The starting design is an 83-residue minibinder that lays its first helix across an NYN domain-containing protein from Steroidobacter, with its third and fourth helices also meeting the target. Every structure and outcome here is a computed prediction, and no affinity has been measured.

Target sequence: MRVPGPLRKNPDAWFEAYREWRSLDMHIALLIDCDNTNPAAIEGILGDLGEQGTVNIRRAYADWSKRKNWQPKLLPHAIQPIQQFVYRKGKDAVDMCMMIDAMDLLYTERIDCFALVTNDGDFTPLVHKLLSKGKVVIVFGEKTSDLLIQACSIYIHTGRYLNEA

Starting binder sequence: MSDSSSEARYFAILLAFIVQYFFAAPDGGSSKSSGFVFKDHPAAKRRIVRNFREALDYLKKNGLYPSATEALEAVLEELEAER

Modelled complex:
């Protein structure tokens, strides 16, 4: 509904751009580190990504024996749970699996945009690699490492998707 | 041949996401989309403004999306002036 102020002067150009960009047929991979993400944000994230393209890959990484609050989001949104066991305190096996999957997708699938839901600055080298291969990288987070924010193409604070009266 | 076509696709996708996430969609953004959560993350704002300029300049130079890129130039100039 709301058009940014400068674009209200030229609404036809706004609608033209919007229609043309939707025709790009973007393929999007959504990879979710569940440890630091409010699951209430996921519908908004998926809605915004779906306005721009097809979210072909939807994967959530967690130790599912422990993540009750994310489990109800999986089936309704066709999110594939990727099971990771935390076998060592202070290390995040989720980060490694998610990074490996992103690299595999980069070389095996047609993906235009990687949407990473994480706060962890350890993802920064992955972001640099994806960018070097011509991919758009969007990071969604809440208390996100400054290093990661500075590396990605677009940073979105997940508070954008949380309802407040 | 494909290099400039791939680059055009990359910048068009980047610009589309910038416009959507930092400006309301025509049919209703959330109330939070108009404010951008940049006040706590000035480096993120600088990154977005730089990416916006790079994408816009590339598309204009190559004659792509001329109506949209002309309209978006004013939006970007306003953001650049905000410091």
């Amino acid at each position: 509904m709301r058009v940014p102020g400068p674009l209200r002067k030229n609404p036809d150009a706004w609608f033209e751009a919007y229609r043309e960009w939707r025709s790009l047929d973007m393929h999007i991979a959504l990879l979710i580190d569940c440890d630091n993400t409010n699951p209430a944000a996921i519908e908004g994230i998926l809605g915004d990504l779906g306005e721009q393209g097809t979210v072909n890959i939807r994967r959530a990484y967690a130790d599912w024996s422990k993540r009750k609050n994310w489990q109800p989001k999986l089936l309704p949104h066709a999110i594939q749970p990727i099971q990771q066991f935390v076998y060592r305190k202070g290390k995040d096996a989720v980060d490694m699996c998610m990074m490996i999957d992103a690299m595999d997708l980069l070389y095996t699938e047609r993906i235009d945009c990687f949407a990473l839901v994480t706060n962890d600055g350890d993802f920064t080298p992955l972001v640099h690699k994806l960018l070097s291969k011509g991919k758009v990288v969007i990071v969604f987070g809440e208390k996100t490492s400054d290093l990661l924010i500075q590396a990605c193409s677009i940073y979105i604070h997940t508070g954008r998707y949380l309802n407040e009266a | 041949m494909s290099d400039s076509s791939s680059e055009a696709r990359y910048f068009a996708i980047l610009l589309a996401f910038i416009v959507q996430y930092f400006f309301a969609a025509p049919d209703g953004g959330s109330s939070k989309s108009s404010g951008f959560v940049f006040k706590d993350h000035p480096a993120a704002k600088r990154r977005i403004v730089r990416n916006f300029r790079e994408a816009l300049d590339y598309l204009k130079k190559n004659g792509l999306y001329p109506s949209a890129t002309e309209a978006l130039e004013a939006v970007l100039e306003e953001l650049e002036a905000e410091r």

On binder helix 1, I13 and F17 sit in a largely hydrophobic patch that includes target M26, V136, I138 and I154, while R9 forms a salt bridge with target D112. Binder L15, A16 and V19 lie against target W21. Helix 3 hydrogen-bonds to the backbone of target C152 and S153, and helix 4 rests on target P6, L7 and W21. Each mutant is compared with the parent sequence, meaning the best design so far.

Could R47N weaken the interaction with the target? Unlikely; predicted binding stays similar. On binder helix 3, the arginine hydrogen-bonds to the backbone of target C152. The shorter asparagine keeps that bond, adds one to the backbone of target I149 and touches Q150. Backbone groups can pair with a neutral amide, which may be why the charge is dispensable. The edit is not kept.

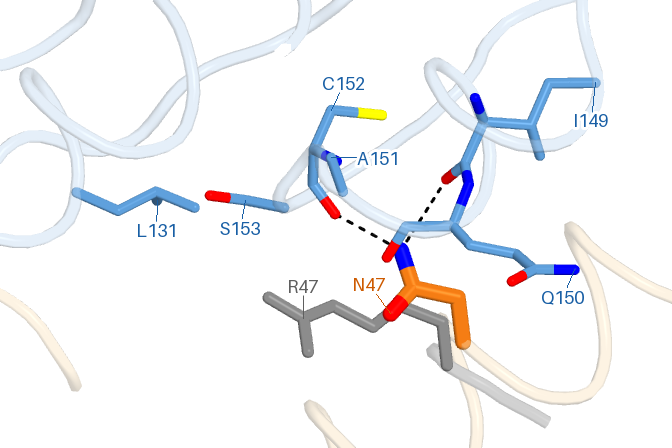
R47N near target I149, Q150 and C152, with the old side chain gray, the new one orange and target residues blue. Here and below, any dashes link polar atoms that lie close in one sampled model; a bond that most other predictions lack is treated as absent in the text.

Does Q20Y do anything to binding at all? Yes, it is predicted to strengthen it. The glutamine on binder helix 1 hydrogen-bonds to target Q52 and the backbone of D48. Tyrosine hydrogen-bonds to target D48 and lies against D48, E51 and Q52, while binder F17 gains contact with target I28. The ring probably covers more of this polar helix while still offering a hydrogen bond. Q20Y joins the parent sequence.

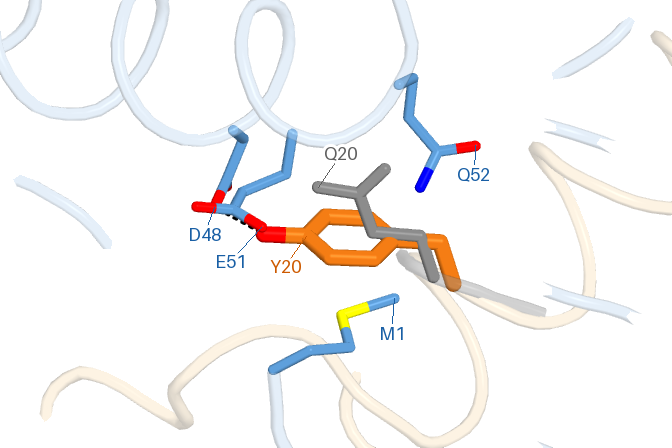
Q20Y beside target D48, E51 and Q52.

Would you agree that Y10Q/L15T binds better than the parent sequence? No; its modelled binding is far worse. Both edits are on binder helix 1. Y10 spans target G134, K135 and V136, whereas glutamine reaches only G134. Binder L15 rests against target W21, which threonine merely grazes. Both replacements are smaller and more polar, so lost hydrophobic contact is a plausible cause, though their shares cannot be separated. Neither is kept.

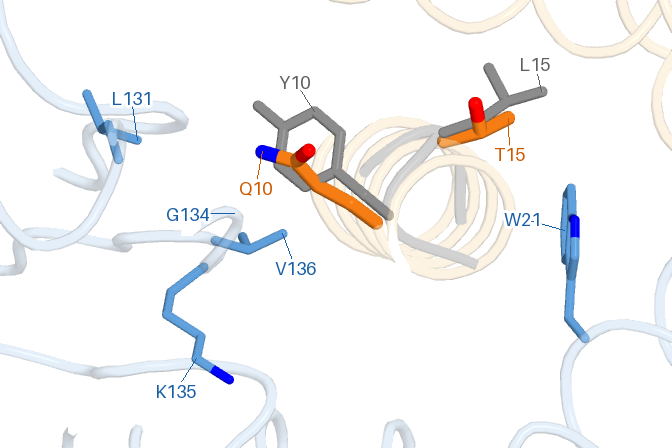
Y10Q/L15T with target W21, G134, K135 and V136.

If R47N/V75A is introduced, what happens to binding? Predicted binding increases. On binder helix 3, R47 now bonds to the backbone of target Q150, and asparagine bonds instead to that of I149 and C152. On helix 4, V75 touches target P6, whereas alanine meets P4 and L7. The binder resettles, bringing its A44 against target Y155 and its A74 against target P6. Since R47N alone is neutral on the earlier parent, the smaller alanine may be allowing a closer fit, but V75A is not tested alone. Both edits are carried forward.

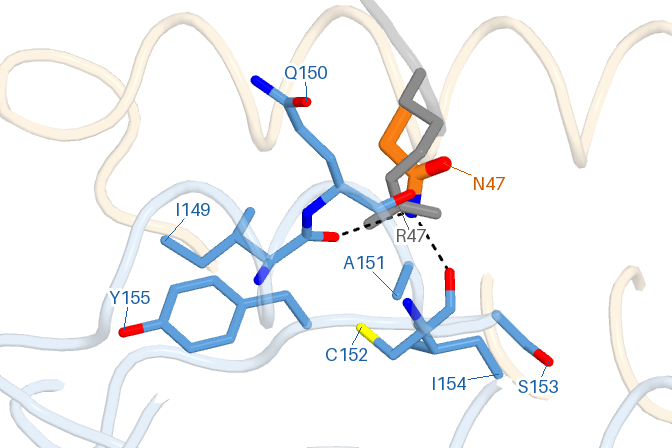
R47N with target I149, Q150, C152 and Y155.

Could P26A/L72Q weaken the interaction? Yes, the predicted loss is large. Binder position 26, in a loop, has no lasting target contact as either residue. On helix 4, L72 bridges target L7 and W21, while glutamine retains only W21 and the binder moves. A polar amide probably suits this hydrophobic spot poorly, although this mutant cannot exclude an effect of losing the proline. Both edits are dropped.

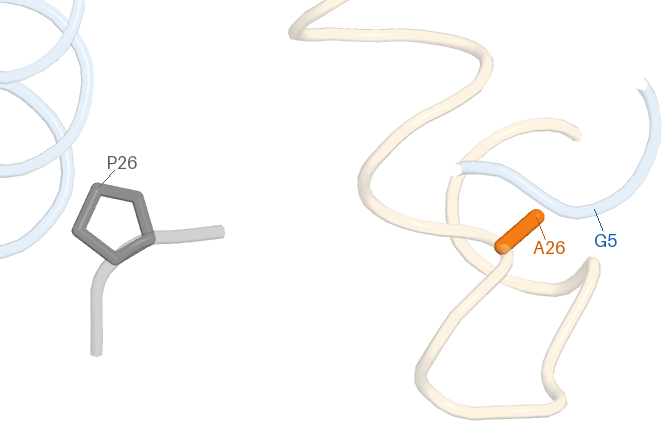
P26A near target G5, with the old binder overlaid on the new pose.

Does Y10Q/L14Y make any difference to binding? Yes, it is expected to weaken it greatly. In this parent, neither helix 1 residue engages the target consistently. Afterward, binder Q10 touches target G134, and binder Y14 meets target V136, S153 and I154, but binder N47 loses its bond to the backbone of target I149. The bulky tyrosine might disturb the fit of helix 3, though Y10Q, now present in two poor mutants, is also suspect. The parent sequence stands.

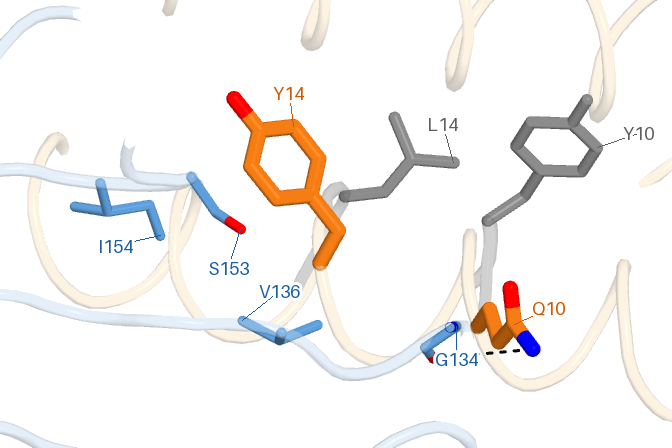
Y10Q/L14Y with target G134, V136, S153 and I154, the old binder overlaid on the new pose.

Is it fair to call A43L a better binder than the parent sequence? No; the two are predicted to be about equal. The alanine on binder helix 3 just brushes target I149 and Q150, while leucine reaches target D146 as the binder repositions. A hydrophobic side chain probably gains little beside a charged aspartate. Alanine stays.

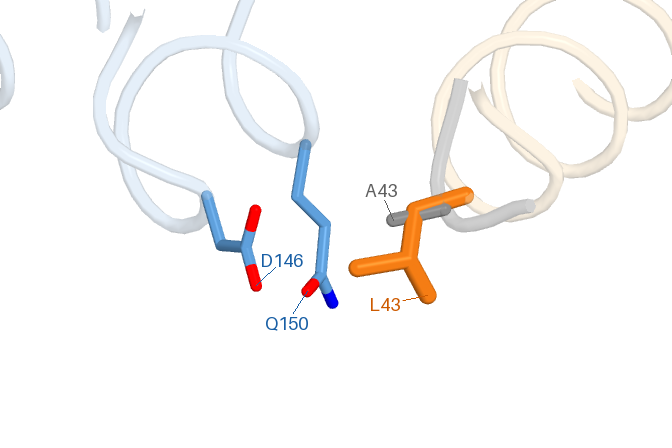
A43L beside target D146 and Q150.

What happens to binding with F23I/I48F? It falls sharply in the prediction. Position 23 on binder helix 1 has no dependable target contact before or after. On helix 3, I48 skims target S153 and I154, and phenylalanine settles against I154. However, the binder shifts and its L15 leaves target W21. The larger ring may displace the binder, or either edit may upset its internal packing; the contacts do not settle which. Neither is retained.

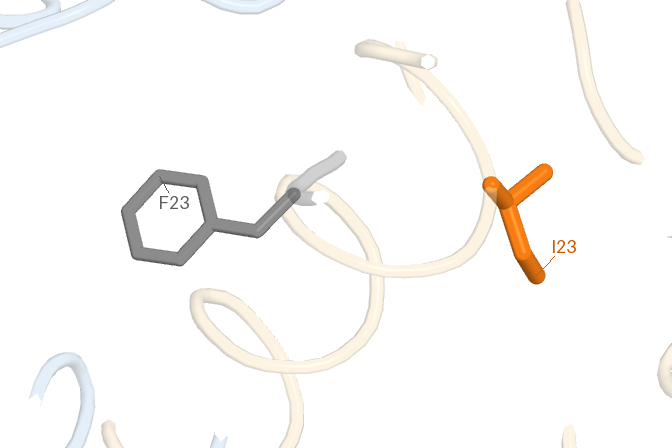
F23I with the old binder overlaid on the new pose and no target residue close enough to draw.

Might S31G weaken the interaction? Probably not; computed binding is about the same. Neither serine nor glycine at this site on binder helix 2 holds a contact with the target, so the hydroxyl seems to contribute little. Binder A74 loses touch with target P6 at no evident cost. The parent sequence is unchanged.

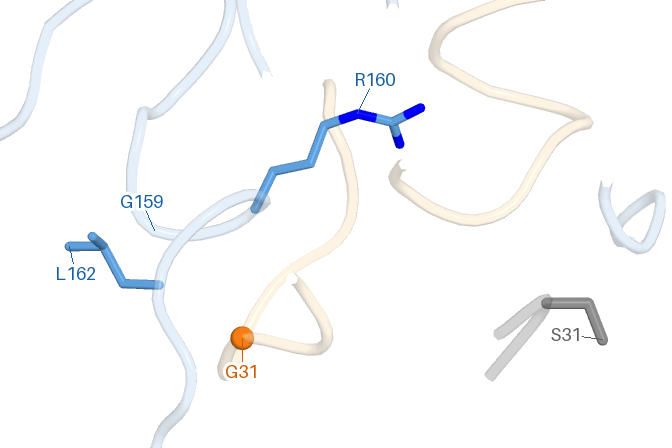
S31G near target G159, R160 and L162, with the old binder overlaid on the new pose.

Does F22K affect binding at all? Yes, predicted binding is far weaker. The phenylalanine on binder helix 1 only grazes target V3, and lysine finds no stable partner. The binder moves, separating its Y65 from target W21 and its A74 from target P6. So faint a direct contact hardly explains the loss; the ring may instead support hydrophobic packing that a charged lysine disrupts. The edit is discarded.

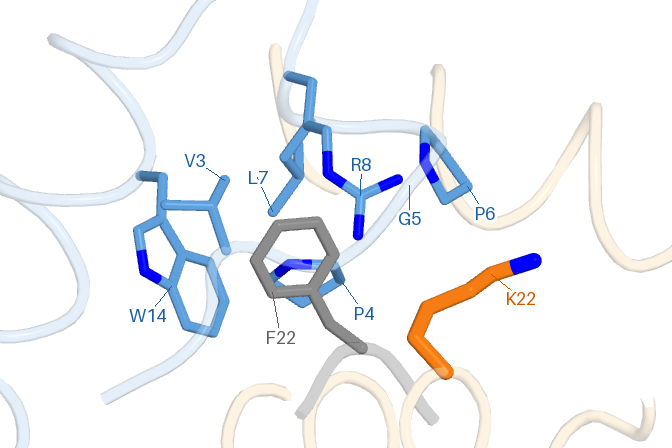
F22K with target V3, P4, L7 and W14.

Would you agree that A71L/E78Q improves on the parent sequence? No; modelled binding is about equal. On binder helix 4, A71 lightly brushes target P6, L7, A13 and W14, and leucine makes firmer contact with L7 and A13. Binder E78 touches target P6 and hydrogen-bonds to the backbone of G5, while glutamine keeps only the P6 contact. Gain and loss may cancel as the binder readjusts. Neither edit is adopted.

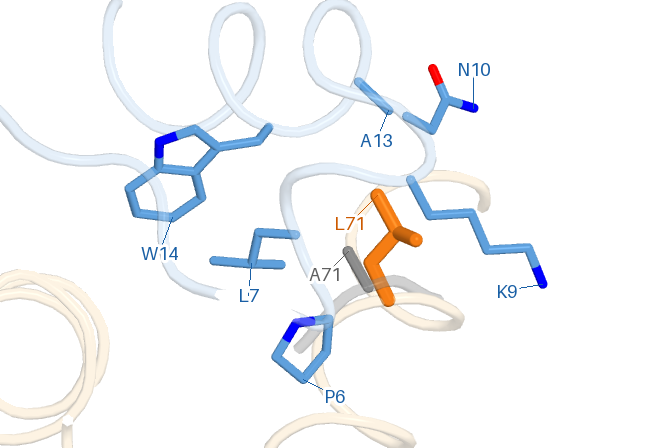
A71L among target P6, L7, A13 and W14.

Suppose A8W/F11L is introduced: what happens to binding? It is predicted to drop steeply. Neither original residue on binder helix 1 has a regular target contact. The new tryptophan just reaches target W21, and the leucine gains no partner. The binder shifts, and its F36 meets target G159 while its L72 loses target W21. Crowding by tryptophan or poorer internal support from leucine could be responsible. Both are left out.

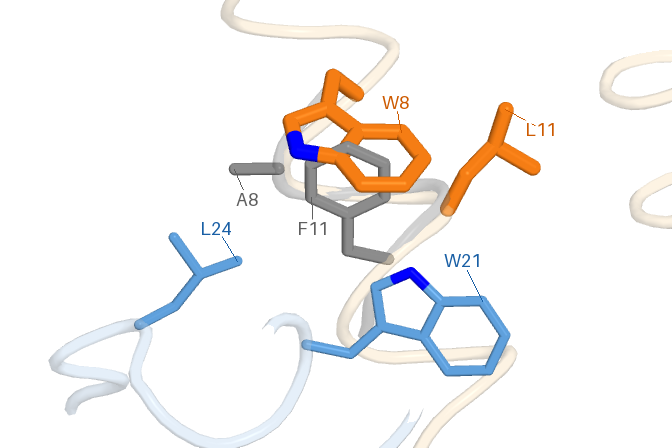
A8W/F11L near target W21 and L24.

Could P26S loosen the interaction? Unlikely; it is expected to stay similar. This binder loop position makes no sustained target contact as proline or serine. As the binder resettles, its F23 and A75 meet target P6 in place of its A74. Proline thus seems dispensable, which points to L72Q as the likelier cause of the loss with P26A/L72Q. The parent sequence remains as it is.

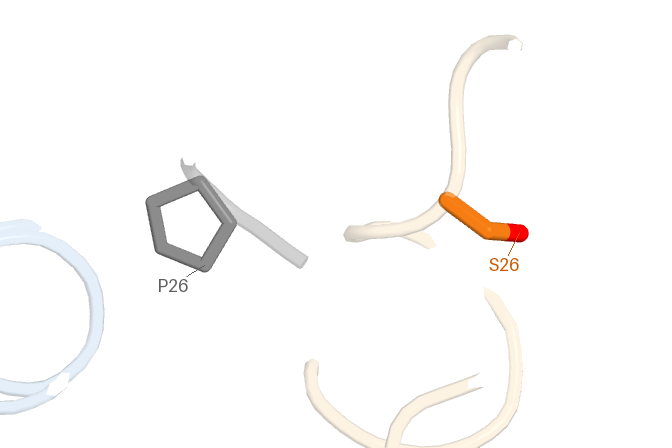
P26S with the old binder overlaid on the new pose and no target residue near enough to show.

Does G35Q do anything to binding? Not really; it is neutral in the prediction. The glycine on binder helix 2 makes glancing contact with target R160, and glutamine forms no persistent contact. The added amide apparently finds nothing to pair with, and it is not kept.

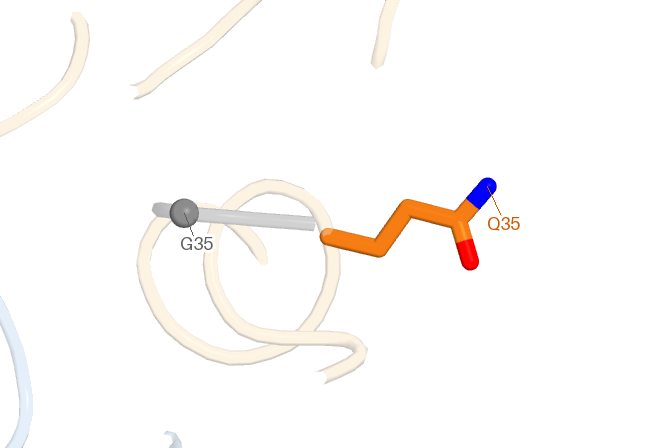
G35Q with the old binder overlaid on the new pose and no target residue within drawing range.

Can F22W be called a better binder than the parent sequence? No; computed binding is about level. On binder helix 1, the faint contact of phenylalanine with target V3 gives way to tryptophan lying against target M1. The binder adjusts, and its F17 adds target V136. Set beside F22K, this suggests that the position needs hydrophobic bulk, which either ring supplies. Phenylalanine stays.

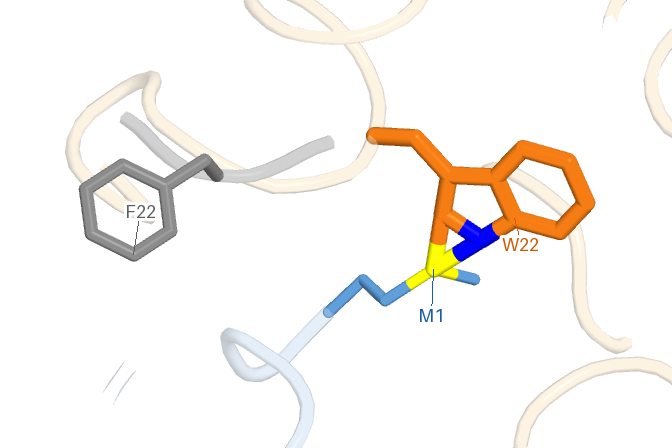
F22W beside target M1, with the old binder overlaid on the new pose.

If A12L is introduced, what happens to binding? Predicted binding increases. In this parent, the alanine on binder helix 1 has no reliable target contact, whereas leucine reaches target W21. The longer hydrophobic side chain probably covers more of the indole ring, and it does so without costing other contacts. The edit is kept.

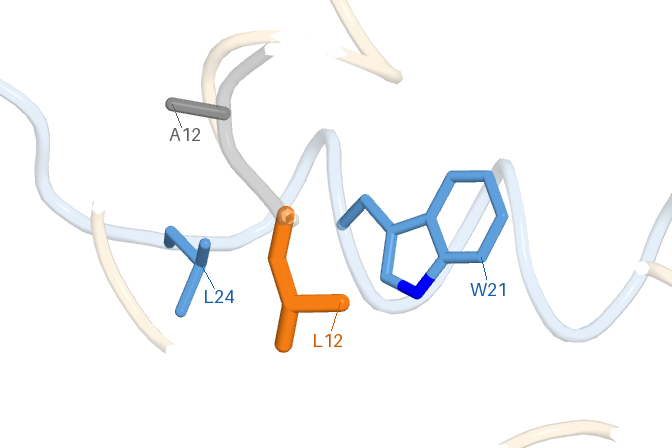
A12L with target W21 and L24, the old binder overlaid on the new pose.

The best design overall is A12L/Q20Y/R47N/V75A. It is predicted to bind far better than the starting design, and its interface is modelled with confidence.

Final binder sequence: MSDSSSEARYFLILLAFIVYYFFAAPDGGSSKSSGFVFKDHPAAKRNIVRNFREALDYLKKNGLYPSATEALEAALEELEAER

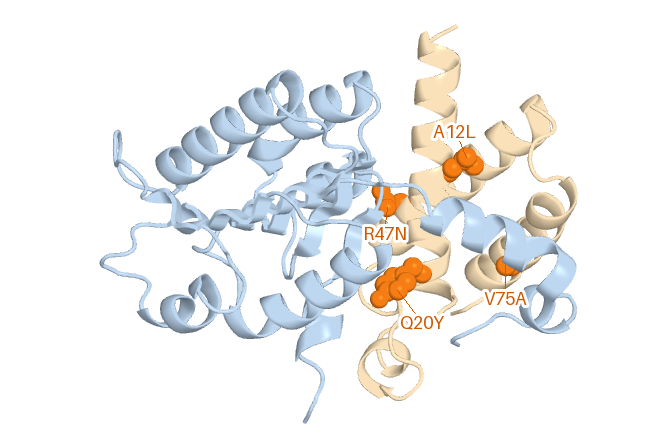
The final complex, with the target pale blue, the binder pale orange and side chains that differ from the start as orange spheres.

Against this target, the predictions favor a binder that covers two hydrophobic areas. Target W21 is surrounded by binder L12, L15, A16, L59, Y65 and L72, while the patch around target M26, V136 and I154 takes binder Y10, I13, L14, F17 and F22. At the polar margins, they favor tyrosine at binder position 20, against target D48, E51 and Q52. The best model also pairs binder R9 with target D112, uses the amides of binder N47 and N51 to bond to the target backbone at I149, C152 and S153, and fits a small alanine at binder position 75 against target P4 and L7.

The edits tried singly at binder positions 26, 31, 35 and 43 offer no predicted gain. The predictions favor an aromatic ring over lysine at binder position 22. With less certainty, because the edits come in pairs, they argue against small or mid-sized polar residues at binder positions 10, 15 and 72, and against large rings at 8, 14 and 48. Above all, they favor preserving the contacts with target W21, since every mutant that loses one is predicted to bind far worse.